The target is a bacterial DUF2383 domain-containing protein.

Target sequence: MSTTKTDDINQLNSFLRGEISAVETYGQCIEKIDDPTLTAKLVQLKRSHEERTRKLAAKIRELGGKPSSGSGAWGSFAKLVEGGAKVFGKEAAIAALEEGEDHGRDDYRDDLDKLSSSVRPFIISEIKPAQERTHNELSRIKSSM

Starting minibinder sequence: QVEEDIIEFVYILLELFDKIIERNDLEKMKEVLELLEEIFELFKDTPEVQDVLEDFQKKYEKIKEKLKKQ

Predicted starting complex, target first:
């Protein structure tokens, strides 16, 4: 496997671990928030992150890599979010989700140039627009609270 | 990377803790103590967050003293 292909796989797996963490965080918030209208919206945002995990995993396999099966170092963040949402309810839950959406926006903006020119269009066309949509929708949800 | 997100969210929680202390809400203060104990355990071996844990320790002791007087 070439050095360029290995670098692409590593960066895509970094994105994948972040998306897996987002799925976990949304799941925890949905479980802890007692507001069916809000959680219905969060379920739709979670599904967007789930689809991104599938697309990233498929791309990694296409390059001959092995997709990450977990969020890696994000596990401590997920536990912190669970505790915060238990004590402070949806205010803490939405703050955590916004932090995750901000992080995802910054990752795809700042780390895109770490991908080769052959792989970069995949992120631009298949992943980044979905991240922009969930970031924007979560911001609207927070503003309406 | 992930440590930055942890630290940012911890600062958000510190602001929420301050509001609970200011309101003198005894039931919520007990919940905050439990959360602080979980945070201490979760990050005891994470050097990047040690300064923030010092701030948490101060709040933990302050809440414990307030609850003692009840």
């Amino acid at each position: 496997m070439s050095t360029t292909k290995t670098d692409d796989i590593n960066q895509l797996n970094s994105f994948l671990r972040g998306e897996i963490s987002a799925v976990e965080t949304y799941g925890q918030c949905i479980e802890k928030i007692d507001d069916p209208t809000l959680t219905a919206k969060l379920v739709q945002l979670k599904r967007s992150h789930e689809e991104r995990t599938r697309k990233l995993a498929a791309k990694i396999r296409e390059l001959g890599g092995k997709p990450s099966s977990g969020s890696g170092a994000w596990g401590s963040f997920a536990k912190l979010v669970e505790g915060g949402a238990k004590v402070f309810g949806k205010e803490a839950a939405i703050a955590a989700l916004e932090e995750g959406e901000d992080h995802g926006r910054d990752d795809y903006r700042d780390d895109l140039d770490k991908l080769s020119s052959s792989v970069r269009p995949f992120i631009i066309s298949e992943i980044k627009p979905a991240q922009e949509r969930t970031h924007n929708e979560l911001s609207r949800i927070k503003s309406s609270m | 990377q992930v440590e930055e997100d942890i630290i940012e969210f911890v600062y958000i929680l510190l602001e929420l803790f301050d509001k609970i202390i200011e309101r003198n809400d005894l039931e919520k203060m007990k919940e905050v103590l439990e959360l602080l104990e979980e945070i201490f355990e979760l990050f005891k071996d994470t050097p990047e967050v040690q300064d923030v844990l010092e701030d948490f320790q101060k709040k933990y002791e302050k809440i414990k003293e307030k609850l003692k007087k009840q």

All structures and binding effects described here are computed, and would need confirmation by experiment.

The L35I mutant registers a fall in predicted affinity relative to the starting design, which remains the parent. Leu35, on the binder's second helix, lies against target Gly83 and Val87. The mutant cannot be placed reliably on the target, but isoleucine branches closer to the backbone and may fit poorly against the shallow surface at a glycine.

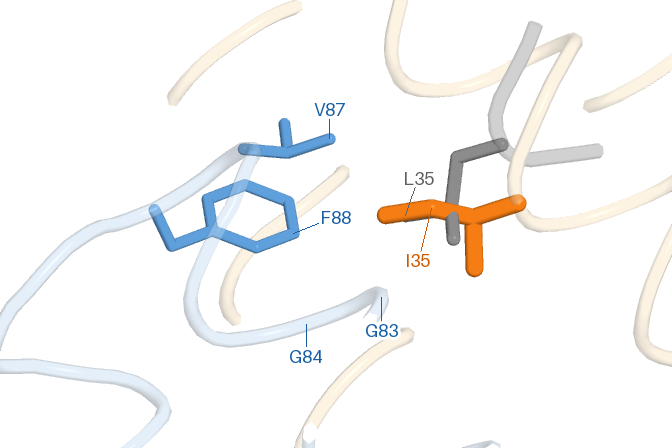
L35I near target Gly83, Gly84, Val87 and Phe88, with the old side chain in gray, the new one in orange and target residues in blue. These views use one predicted model apiece and draw its polar contacts as dashes; the discussion ignores those that don't recur across predictions.

Following V2W, predicted affinity decreases relative to the parent. Val2, at the start of the binder's first helix, touches target Ala73 and Trp74. No dependable binding geometry emerges for the mutant, possibly because an indole ring is too large for this site.

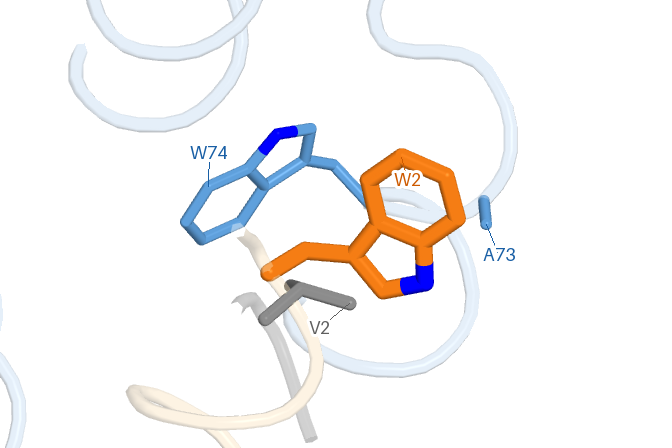
V2W beside target Ala73 and Trp74.

The effect of E8Q is to leave predicted affinity about the same, and the parent is kept. Glu8 on the binder's first helix rests against target Glu99, as does the neutral glutamine, while binder Val32 gains a contact with target Phe88. Removing the negative charge alone seems to offer little.

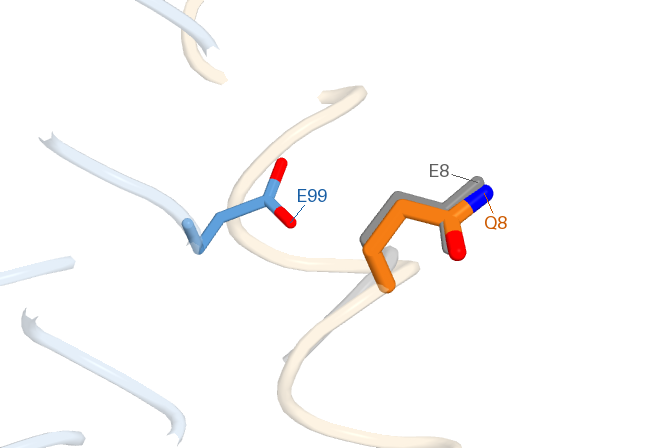
E8Q beside target Glu99.

The K28F mutant's computed affinity for the target decreases. Lys28, on the binder's second helix, donates a hydrogen bond to the backbone of target Val87. Phenylalanine cannot make this bond, which may explain the loss, although the mutant's own contacts are uncertain.

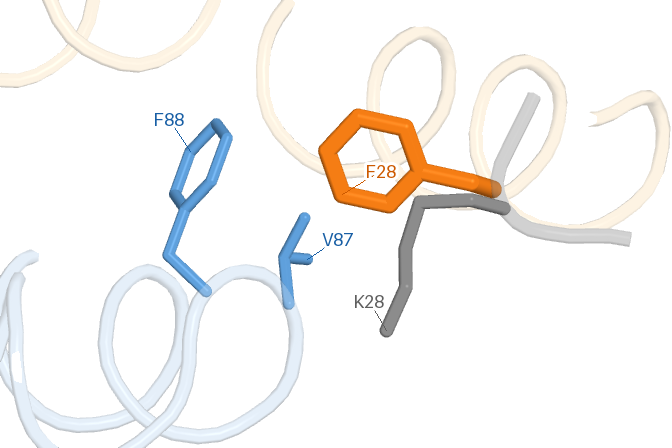
K28F with target Val87 and Phe88.

The L16W mutant's modelled grip on the target is looser than the parent's. Leu16, on the binder's first helix, sits against target Phe88 and Glu91. The mutant complex is too uncertain to interpret, but tryptophan plausibly crowds a space that accommodates leucine.

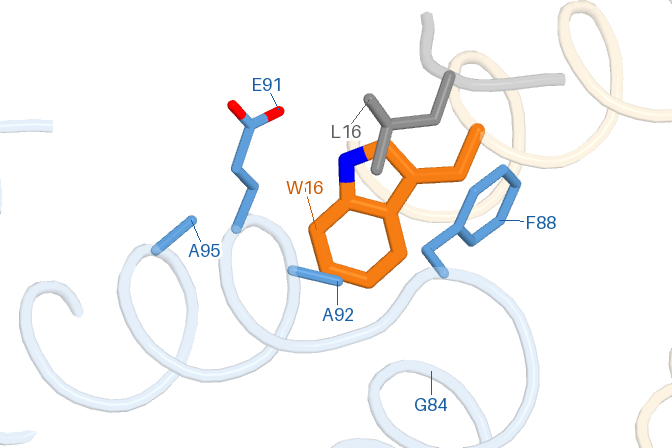
L16W among target Gly84, Phe88, Glu91, Ala92 and Ala95.

At the same position, L16E registers a drop in predicted affinity. It too lacks a trustworthy bound structure. Glutamate would replace a hydrophobic partner of target Phe88 and bring a negative charge toward target Glu91, both probably unfavorable.

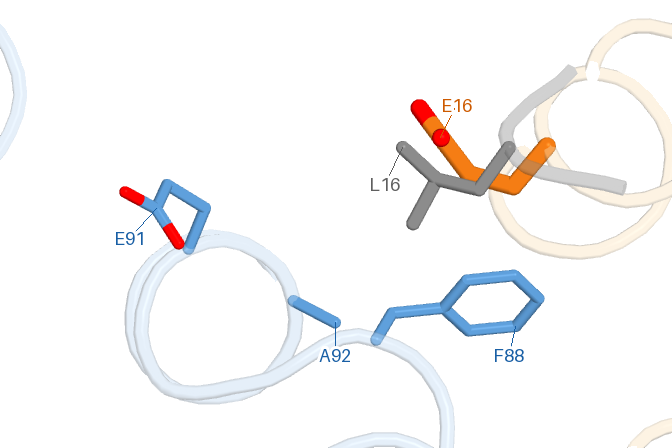
L16E with target Phe88, Glu91 and Ala92.

After K28I, the binder's expected affinity decreases against that of the parent. Its placement on the target is unclear, but isoleucine, like phenylalanine, has no side-chain donor for the backbone of target Val87. That two differently shaped hydrophobic residues both fare worse suggests that the lysine's amino group matters.

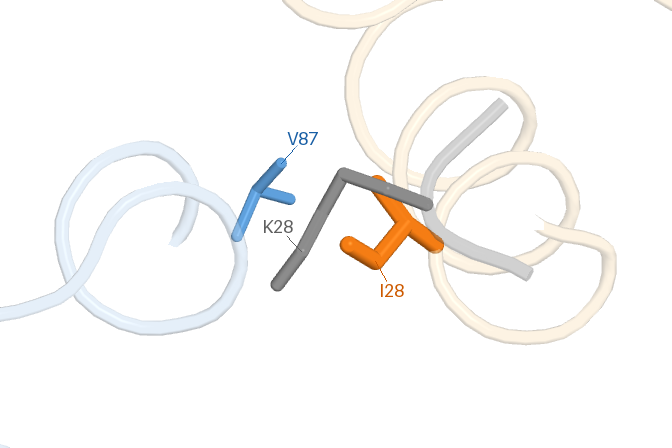
K28I beside target Val87.

What F9M does to the binder is to lower its predicted affinity sharply. Phe9 projects from the binder's first helix into a hydrophobic pocket lined by target Phe77, Leu80, Val81, Ala92, Ala95 and Ala96. The mutant has no reliable bound arrangement, but the size of the loss suggests that a slender, flexible methionine cannot fill this pocket as a ring does.

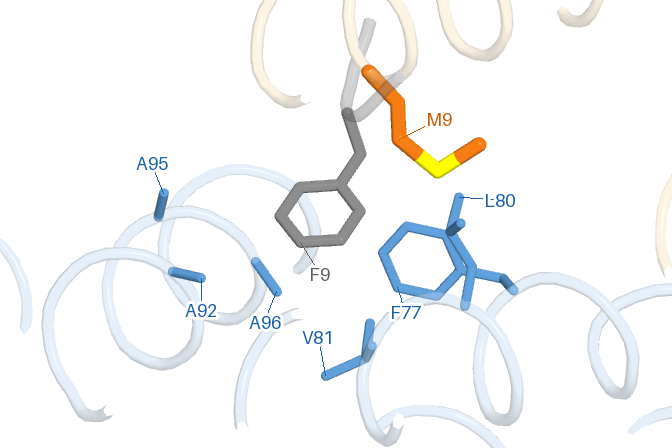
F9M laid onto the parent's pose, among target Phe77, Leu80, Val81, Ala92, Ala95 and Ala96.

The E8R mutant's predicted affinity increases, and it replaces the starting design as the parent. Binder Arg8 still lies against target Glu99 and now forms a salt bridge with it. Since glutamine makes little difference here, the gain probably comes from adding a complementary charge more than from removing a like one.

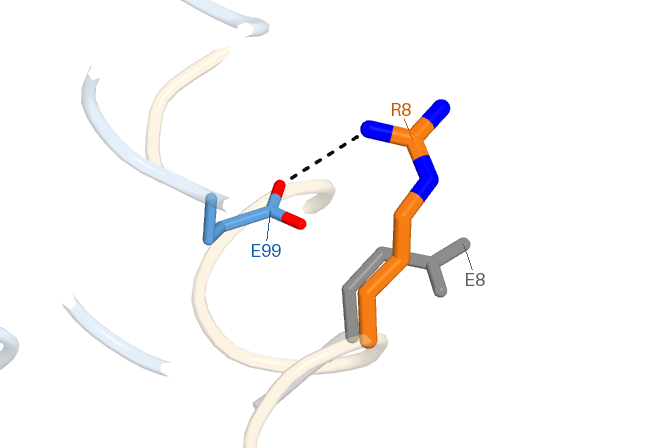
E8R beside target Glu99.

The D5V mutant is predicted to grip the target more tightly, and the mutation is carried forward with E8R. In the parent, Asp5 on the first helix touches target Trp74, Glu99 and His103, hydrogen bonding to the histidine but holding its negative charge near the glutamate. Valine gives up that bond and nestles against target Trp74, Phe77 and His103. Elsewhere, binder Ile12 gains contact with target Glu99, and binder Val10 loses contact with target Leu80. Relief of repulsion and better hydrophobic packing appear to outweigh the lost bond.

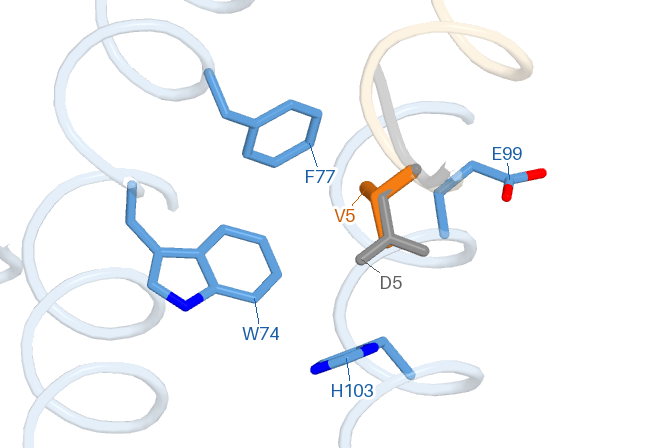
D5V among target Trp74, Phe77, Glu99 and His103.

The F9Y mutant registers essentially no change in computed affinity and is not adopted. Tyrosine occupies the same pocket, keeping target Phe77, Leu80, Val81, Ala95 and Ala96 as neighbors, while the contact with Ala92 becomes a hydrogen bond to its backbone. That bond may only repay the cost of burying a hydroxyl group.

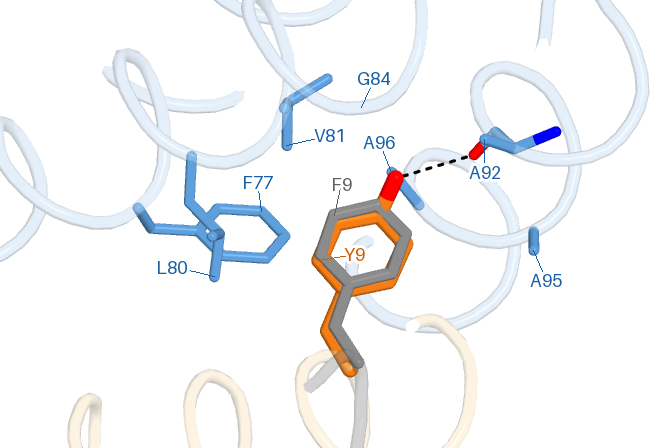
F9Y among target Phe77, Leu80, Val81, Gly84, Ala92, Ala95 and Ala96.

Following F17I, modelled affinity increases, and this mutant becomes the parent. Residue 17, on the binder's first helix, touches target Phe88 both before and after, so the contacts do not explain the gain. The smaller aliphatic side chain may simply fit the target's ring more comfortably.

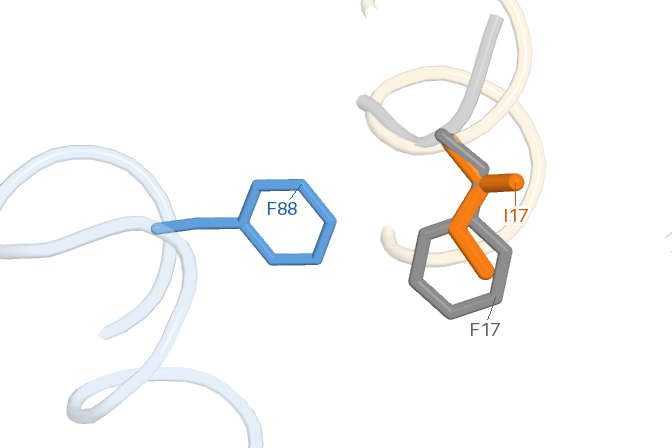
F17I beside target Phe88.

The effect of L35E is to lower predicted affinity, so leucine stays. Glutamate still reaches target Gly83 and Val87, but binder Glu31, one helical turn away, loses its contact with Val87. A carboxylate is probably ill suited to this nonpolar patch and may also repel Glu31. Together with L35I, this suggests that both shape and hydrophobicity count here.

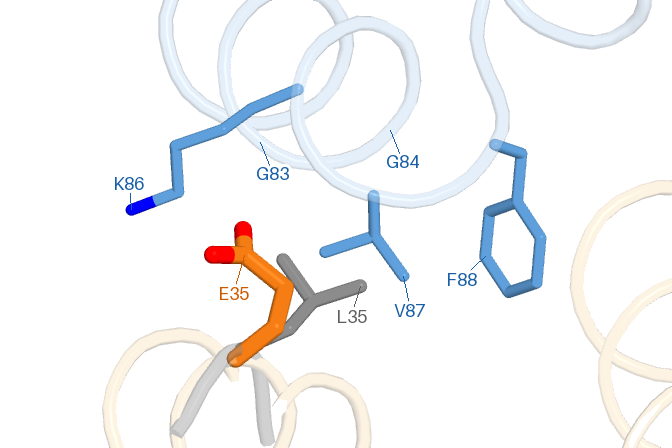
L35E near target Gly83, Gly84, Lys86, Val87 and Phe88.

When L16E is made in the current parent, the mutant's predicted affinity again decreases. Binder Leu16 here touches target Phe88, Glu91 and Ala92, whereas glutamate retains only Phe88. A salt bridge that this parent makes between binder Lys19 and target Glu91 also disappears. The new carboxylate may repel Glu91, disturbing packing and charge pairing together.

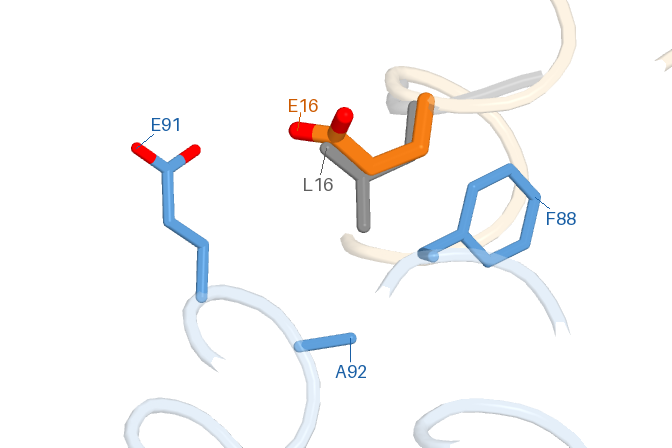
L16E in the current parent, with target Phe88, Glu91 and Ala92.

The F56M mutant's computed grip is tighter than before, and it becomes the parent. Residue 56 lies on the binder's third helix, where neither phenylalanine nor methionine makes a persistent contact with the target. The contacts therefore offer no explanation, although an indirect effect on how the binder's helices pack together is possible.

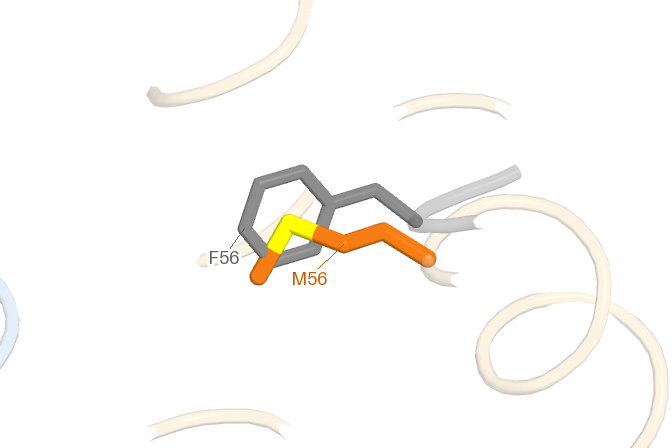
F56M, with no target residue close enough to be drawn.

The L16A mutant registers a decline in predicted affinity and is set aside. Alanine still touches target Phe88 but falls short of Glu91 and Ala92. Binder Phe9 also loses contact with target Ala95, and the salt bridge from binder Lys19 to target Glu91 breaks, although binder Val5 gains contact with target Glu99. Because alanine adds no charge, the result suggests that side-chain volume matters in itself.

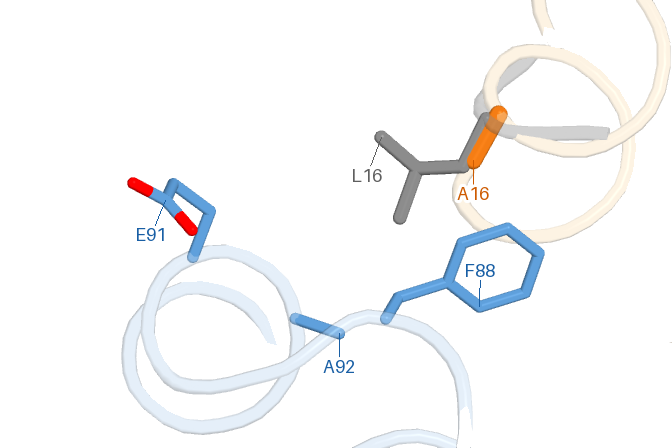
L16A with target Phe88, Glu91 and Ala92.

After L16M, expected affinity is roughly maintained, and the parent is retained. Methionine preserves the contacts with target Phe88, Glu91 and Ala92. Binder Val10 regains target Leu80, while binder Lys19 loses its salt bridge to target Glu91 and binder Val32 its contact with target Phe88. As the bridge is lost here at little apparent cost, poorer packing may be the larger problem for alanine and glutamate.

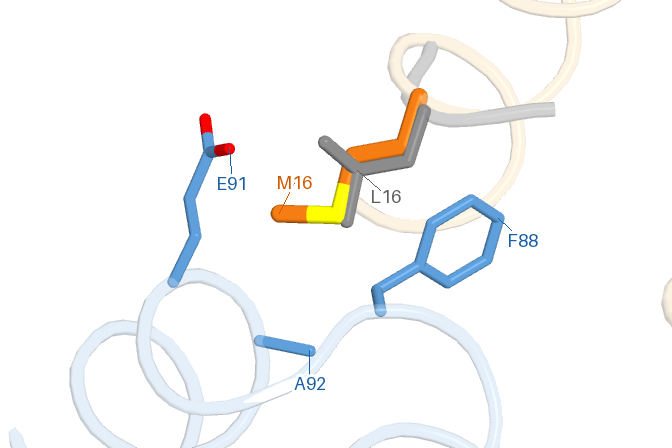
L16M with target Phe88, Glu91 and Ala92.

The best design of the series carries D5V, E8R, F17I and F56M, and is predicted to bind far better than the starting design, with a confidently modelled interface.

Its sequence is: QVEEVIIRFVYILLELIDKIIERNDLEKMKEVLELLEEIFELFKDTPEVQDVLEDMQKKYEKIKEKLKKQ

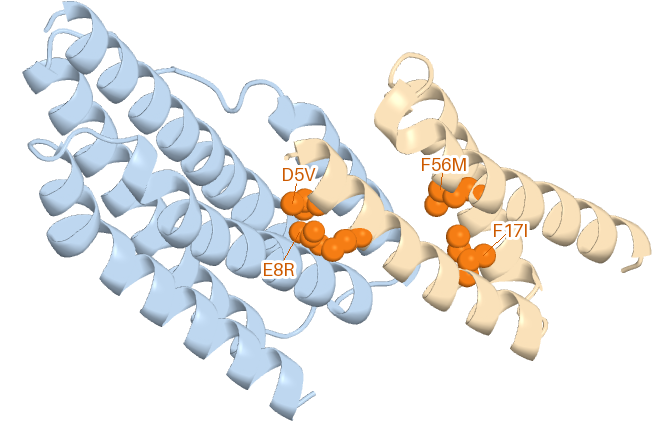
The whole final complex, with the target in pale blue, the binder in pale orange and the side chains that differ from the start as orange spheres.

For this target, the predictions favor a largely hydrophobic face on the binder's first helix, centered on an aromatic residue at position 9. Phenylalanine or tyrosine suits the pocket between target Phe77 and Ala96. Position 16 is best served by a medium-sized hydrophobic residue, leucine or methionine, and position 17 by isoleucine over phenylalanine, both lying against target Phe88. Near the acidic target Glu99, the preference is for arginine at position 8 and a small nonpolar valine at position 5.

On the binder's second helix, the models favor Lys28 as a hydrogen bond donor to the backbone of target Val87, and Leu35 against target Gly83 and Val87. Binder Ile39, Leu42 and Phe43 extend the interface over target Ser76, Lys79 and Leu80, though their preferences are untested. Away from the interface, methionine is preferred to phenylalanine at binder position 56.

The predictions argue against acidic residues at binder positions 5, 16 and 35, tryptophan at 2 or 16, alanine at 16, isoleucine at 35 and hydrophobic replacements for Lys28. The largest predicted penalty comes from exchanging the aromatic ring at position 9 for methionine.